Client: The target is molybdopterin-guanine dinucleotide biosynthesis protein B from Fusobacterium. Its site spans the N-terminal segment, a strand, and nearby helices and loops.

Target sequence: MGAIKPFILQICGYKNTGKTTFLNKLVKFFTAHNFKVGTIKHDGHDFETTNYLEDNFQHFNSGAKKSIVFSKNKWLLVEKDNKSLEDMIEIMSDMDIVIIEGCKNSTLPKIELLRKGVSETPVSNPLNRIGVYSDFDYLGEKCFKKDSDEVFNYLLNLLK

Starting minibinder: HNYKRRLRRRLEQFERFFKLKFENLGIKDTEEYEEQLREAFEAVEASDVDEGAGAEAEFRRLQRLADEYEERVYARLEEAMEEKR

Structure prediction before any mutation:
């Protein structure tokens, strides 16, 4: 039976718990294992793009509903539309795994990041949580330590 | 668009998740939930949910079927978590 792709994994946690660092490590790990990796970030505020896209934003800010910049190997689309998380996942349907940062109200399977001195008790719904990723020992549930490769191998085995 | 694929993906992702949670919580009585999942997959596969008039209504019906299945699994997980405390 062919698995229905992609596998969806959410990363959550308080500010300064290392979400971006962990997400980047996951991307590097799965890419090194020949997985096609997609990422989605949900920003509760309007996001800003870099100066690289300045002209494209001028077209967009002048009223264009869609604006594209592209080159030989990559492209970017900005669009005025109310897309759902499900729509974003569908765009990524050719990926093996999609890693989502944010969307705190989602019921998707997630790993919550903890950090000594920042967030020491998980706050996401435990019914949706695979485990916690932590720089300290957490005894309340499955705990992946940040100084171990356990979390990467665990997730790899879920994908098999 | 692609309602059947979206429903399949939802069910498959949920299957991977609940099996993981059942294993982590030591839940051994899994056969009932696996059988109910197969029934949900079969309902999705037998449907003509894509395109035409009534597709959205059929999609919502199948989503409610998935919701009901997931609620039963979550109830079992919640029960197990309360017993382990």

Consultant: Every structure and outcome here is predicted, with no binding measurements behind it. The binder's first helix makes most of the contacts, while its third reaches the target's Pro126, Leu127 and Asn128.

Client: What does mutating the binder's tyrosine 74 to serine do?

Consultant: Predicted affinity falls. This third-helix tyrosine rests against the target's Leu127 and hydrogen-bonds to Asn128. Serine is probably too short for that, though this variant has no reliable pose.

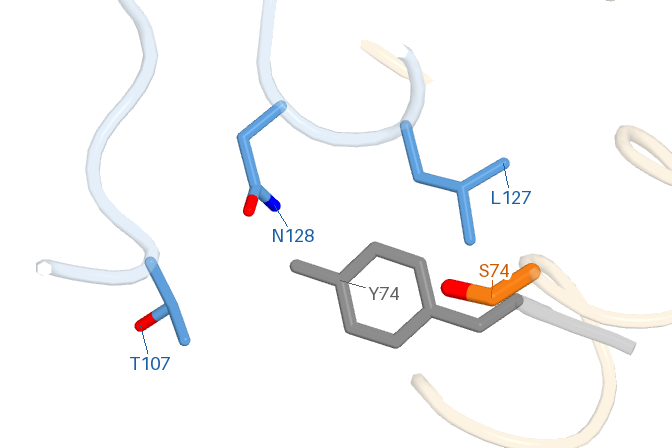
Tyrosine 74 (gray) to serine (orange), with target Thr107, Leu127 and Asn128 (blue). Here and below, any dashes link polar atoms that lie close in one sampled model; the text goes by what most predictions agree on, which may be fewer bonds.

Client: And tyrosine 74 to leucine?

Consultant: That is also expected to hurt. Leucine offers bulk but no hydroxyl for the target's Asn128. Its placement is uncertain, so that explanation is tentative.

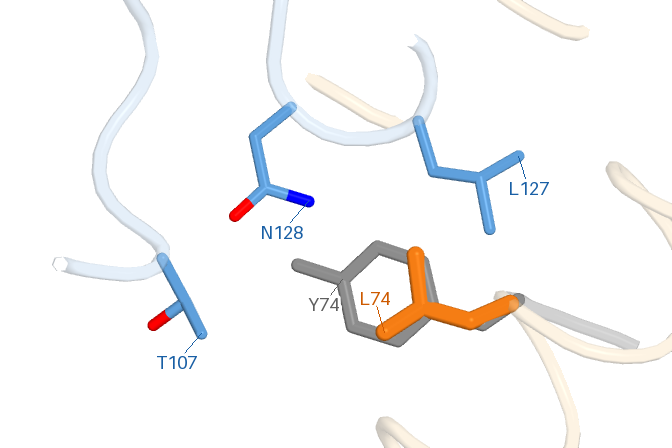
Tyrosine 74 to leucine, with target Thr107, Leu127 and Asn128.

Client: What about asparagine 24 to methionine, in the first helix?

Consultant: Predicted affinity is about level. Asparagine hydrogen-bonds to the target's Tyr154, while methionine's contacts cannot be read with confidence. The start remains the working design.

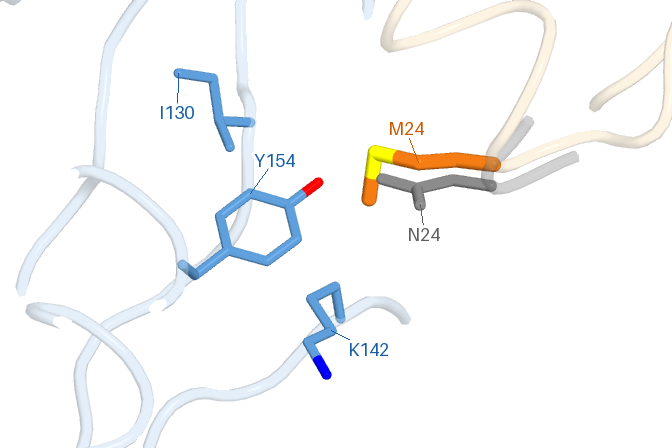
Asparagine 24 to methionine, near target Ile130, Lys142 and Tyr154.

Client: The next step combines glutamate 12 to leucine, glutamine 13 to asparagine and asparagine 24 to glutamine.

Consultant: Predicted affinity rises sharply, and this becomes the working design. Binder Leu12 lies against the target's Met1 and Ile4, giving up a hydrogen bond to the Ile4 backbone. Binder Asn13 keeps the backbone bond to target Pro6 but loses contact with Phe7 and Ile8. The longer Gln24 still bonds to target Tyr154 and also reaches the Ile130 backbone. No mutation can be credited alone.

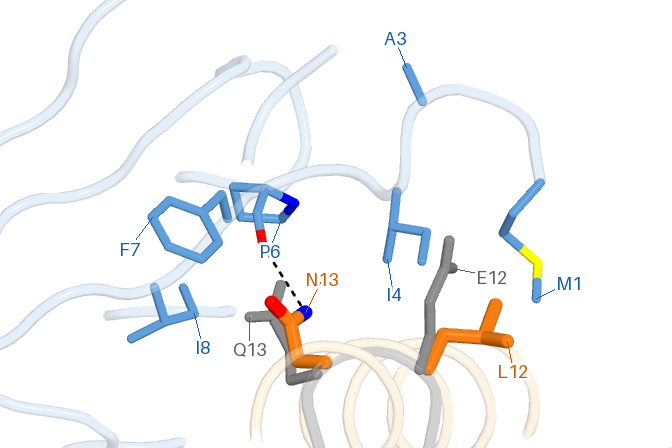
Glutamine 13 to asparagine and glutamate 12 to leucine, with target Met1, Ile4, Pro6 and Phe7.

Client: On that design, how does tyrosine 74 to valine fare?

Consultant: It is far inferior by the score. Valine only grazes the target's Leu127 and loses the Asn128 bond. Binder Glu78 picks up contact with Leu127, apparently without replacing the ring.

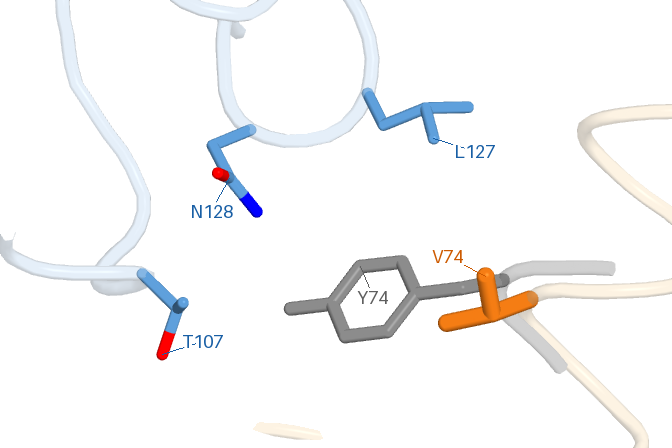
Tyrosine 74 to valine, beside target Leu127 and Asn128.

Client: Asparagine 13 to valine?

Consultant: Predicted affinity is much lower. Valine touches the target's Pro109, but its side chain cannot hydrogen-bond to the Pro6 backbone, a likely cost. The binder's Arg5, Arg6 and Arg9 also lose packing.

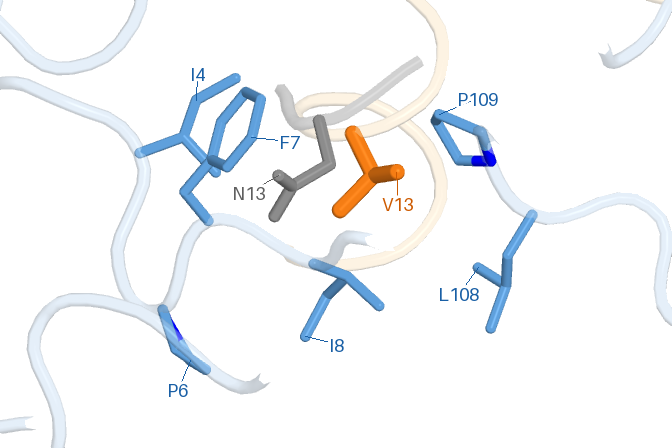
Asparagine 13 to valine, with target Pro6, Ile8 and Pro109.

Client: And asparagine 13 to phenylalanine?

Consultant: Predicted affinity falls steeply. No dependable pose emerges, but losing the amide that bonds to the target's Pro6 is a plausible cause.

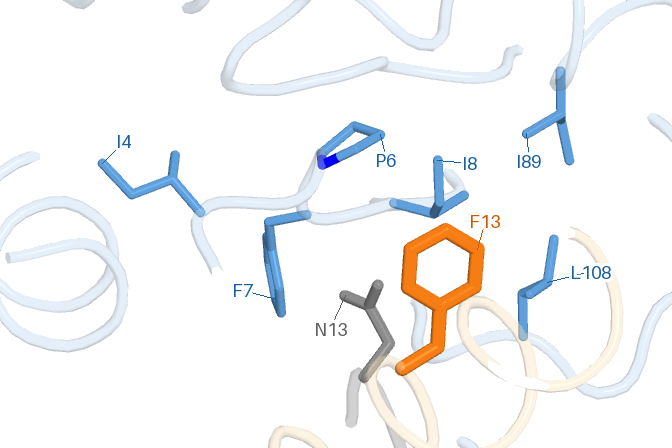
Asparagine 13 to phenylalanine, near target Pro6, Phe7 and Ile8.

Client: Further along that helix, what about leucine 20 to phenylalanine?

Consultant: It is expected to hurt badly. Both residues meet the target's Ile130, Tyr154 and Leu158, yet binder Phe17 loses target Ile130, and binder Gln24 its bond to Tyr154. The larger ring may displace its neighbours.

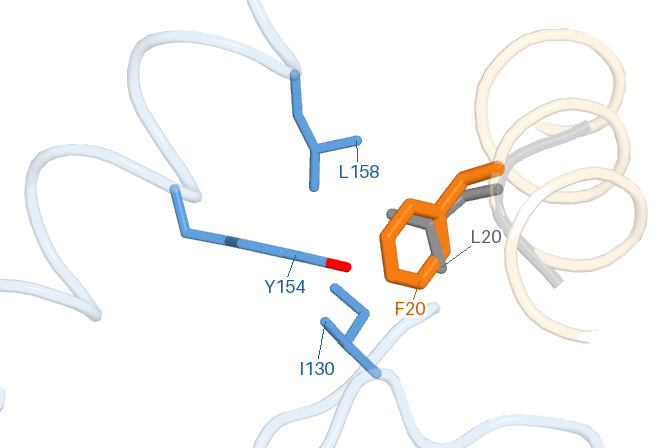
Leucine 20 to phenylalanine, with target Ile130, Tyr154 and Leu158.

Client: Arginine 16 to methionine?

Consultant: Predicted affinity barely moves, so arginine stays. Arginine touches the target's Ile4 and Phe7 and bonds to the Leu158 backbone; methionine lies against Phe7 and Leu158. A long chain covering Phe7 may matter more than charge.

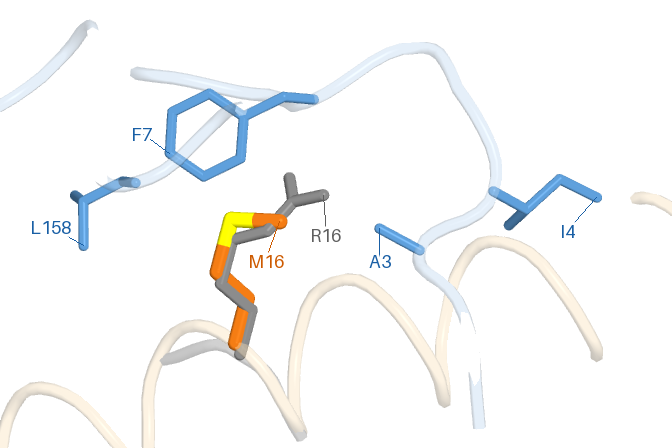
Arginine 16 to methionine, with target Ile4, Phe7 and Leu158.

Client: How about arginine 6 to lysine?

Consultant: Predicted affinity is lower. The salt bridge to the target's Asp87 survives, while packing shifts from Glu90 to Glu86. These contacts do not clearly explain the loss.

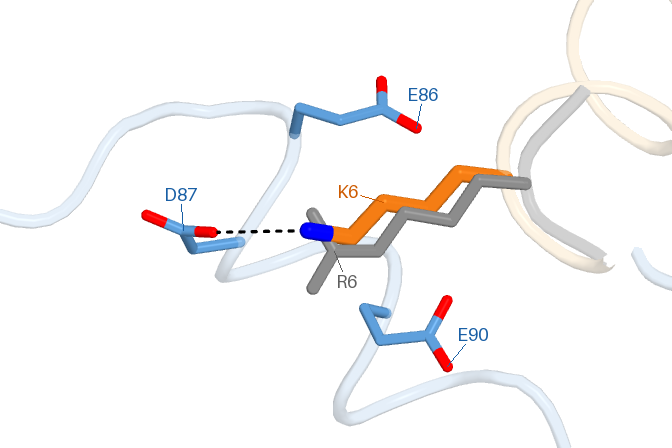
Arginine 6 to lysine, near target Glu86, Asp87 and Glu90.

Client: And next door, arginine 5 to lysine?

Consultant: That too is inferior by the score. Lysine keeps the salt bridge to the target's Glu90 and hydrogen-bonds to Ser93, but binder Arg6 loses contact with Glu90. Charge alone seems insufficient here; arginine's broader tip may fit better.

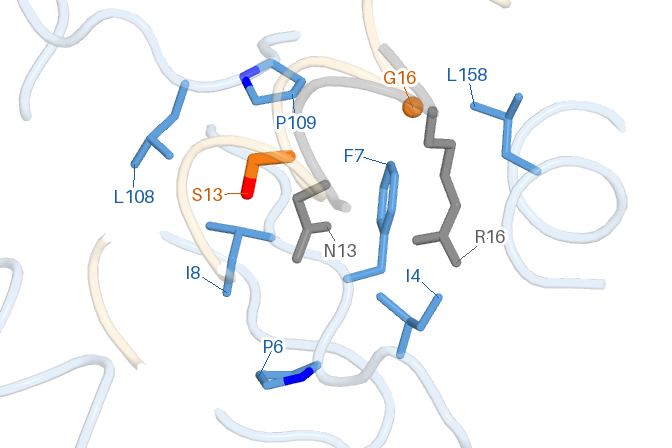
Asparagine 13 to serine and arginine 16 to glycine, with target Ile4, Pro6, Phe7 and Leu158.

Client: One step precedes that lysine in the series, on the same working design: asparagine 13 to serine, arginine 16 to glycine and tyrosine 74 to aspartate. How does it fare?

Consultant: Predicted affinity falls a long way, and the pose is uncertain. The original side chains engage the target's Pro6, Phe7 and Leu127, respectively. Shortening them probably sacrifices contact, and glycine may loosen the helix, but the effects cannot be separated. Neither this step nor the subsequent arginine 5 to lysine is carried forward.

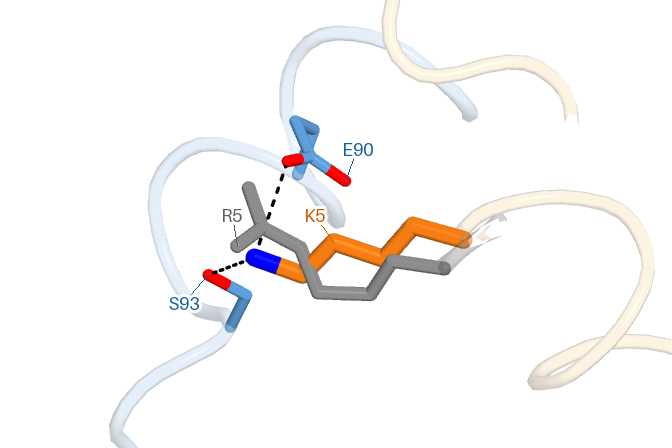
Arginine 5 to lysine, beside target Glu90 and Ser93.

Client: What happens with phenylalanine 14 to lysine?

Consultant: Predicted affinity rises, and lysine joins the working design. Phenylalanine has no consistent partner, whereas lysine hydrogen-bonds to the target's Thr107 backbone. The binder's Phe17, Tyr74 and Glu78 also gain packing along target residues 127 to 129, suggesting a snugger fit nearby.

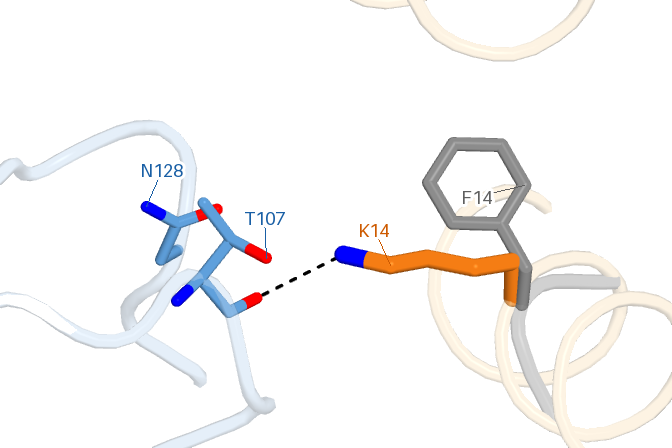
Phenylalanine 14 to lysine, with target Thr107 and Asn128.

Client: Phenylalanine 17 to methionine?

Consultant: This is expected to hurt. The ring spans the target's Pro109 and Leu127 through Ile130, while methionine retains only Pro109 and Asn128. A broad, flat side chain seems better suited to covering that surface.

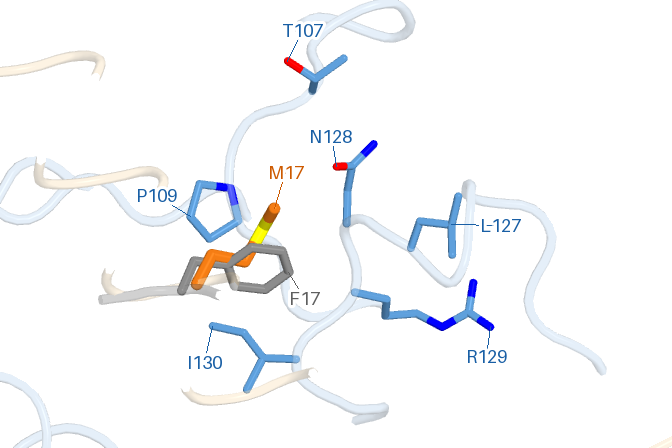
Phenylalanine 17 to methionine, with target Pro109 and Leu127 through Ile130.

Client: Leucine 20 to proline?

Consultant: Predicted affinity is far lower. Proline keeps contact with the target's Leu158 but loses Tyr154, and binder Gln24 lets go of the target's Ile130 backbone. Lacking a backbone amide hydrogen, proline probably distorts the helix.

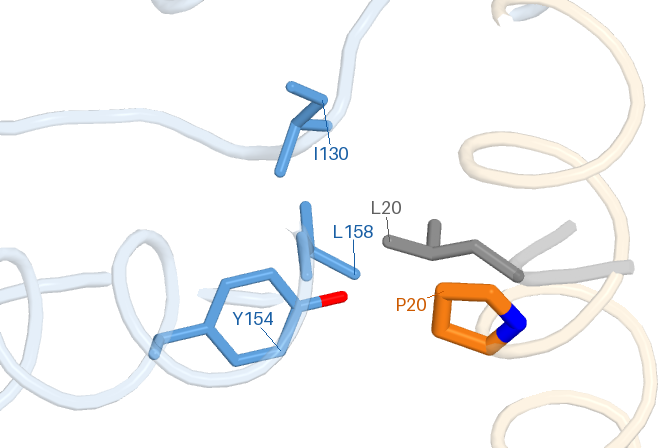
Leucine 20 to proline, near target Ile130, Tyr154 and Leu158.

Client: Leucine 12 to serine?

Consultant: It is superior by the score and enters the working design. Serine still touches the target's Ile4 and adds a hydrogen bond to its backbone, which may explain the gain. Binder Arg9 and Asn13 gain packing against target Ile8 and Phe7, respectively, and binder Arg6 switches its salt bridge from Asp87 to Glu86.

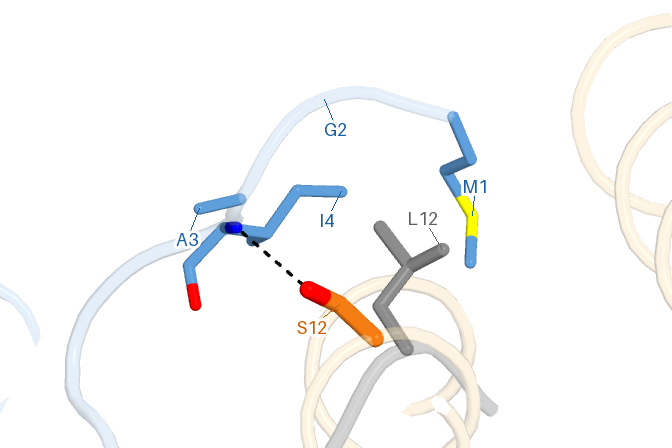
Leucine 12 to serine, beside target Met1 through Ile4.

Client: With that serine present, what does asparagine 13 to phenylalanine do?

Consultant: Predicted affinity falls sharply. The ring lies against the target's Pro6, Phe7 and Ile8 but forfeits the backbone bonds to Pro6 and Ile8. Binder Ser12 also loses its bond to Ile4. Packing apparently cannot replace these polar links.

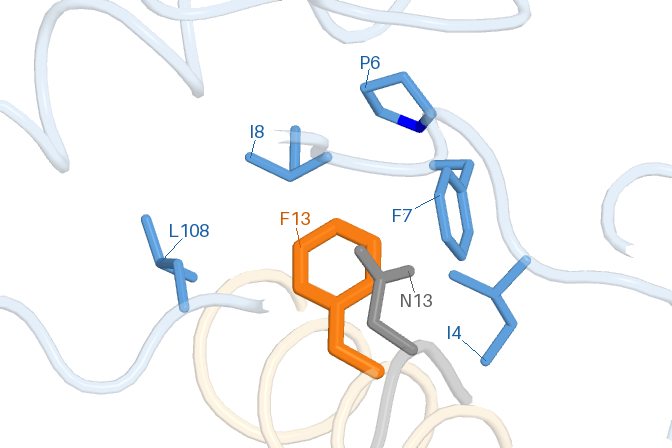
Asparagine 13 to phenylalanine, with target Ile4, Pro6, Phe7 and Ile8.

Client: Which design ranks highest overall?

Consultant: The one carrying Ser12, Asn13, Lys14 and Gln24, whose predicted affinity is far higher than the start's and whose interface is modelled confidently.

Its sequence: HNYKRRLRRRLSNKERFFKLKFEQLGIKDTEEYEEQLREAFEAVEASDVDEGAGAEAEFRRLQRLADEYEERVYARLEEAMEEKR

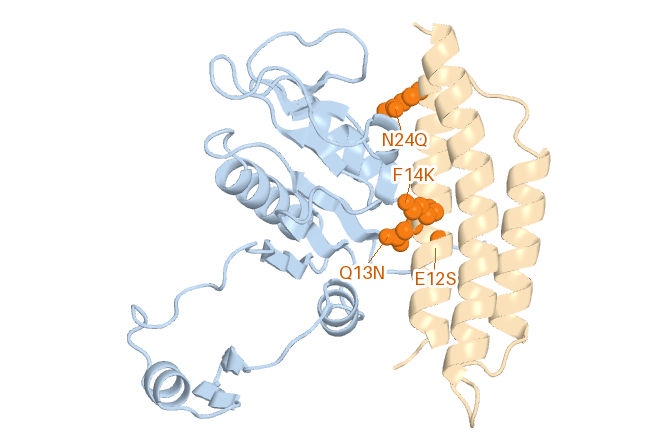
The final complex, with the target pale blue, the binder pale orange and side chains differing from the start as orange spheres.

Client: So what does this target want from a binder?

Consultant: The predictions favor a helix that hydrogen-bonds to the target's backbone through polar residues: binder Ser12 to Ile4, Asn13 to Pro6 and Ile8, Lys14 to Thr107, and Gln24 to Ile130. They favor arginines at binder positions 5 and 6, alongside Arg9, facing the target's Glu86 and Glu90. For packing, they prefer the binder's Phe17, Leu20 and Tyr74, and accept arginine or methionine at 16. They argue against nonpolar replacements at 13, phenylalanine or proline at 20, and giving up the rings at 17 and 74.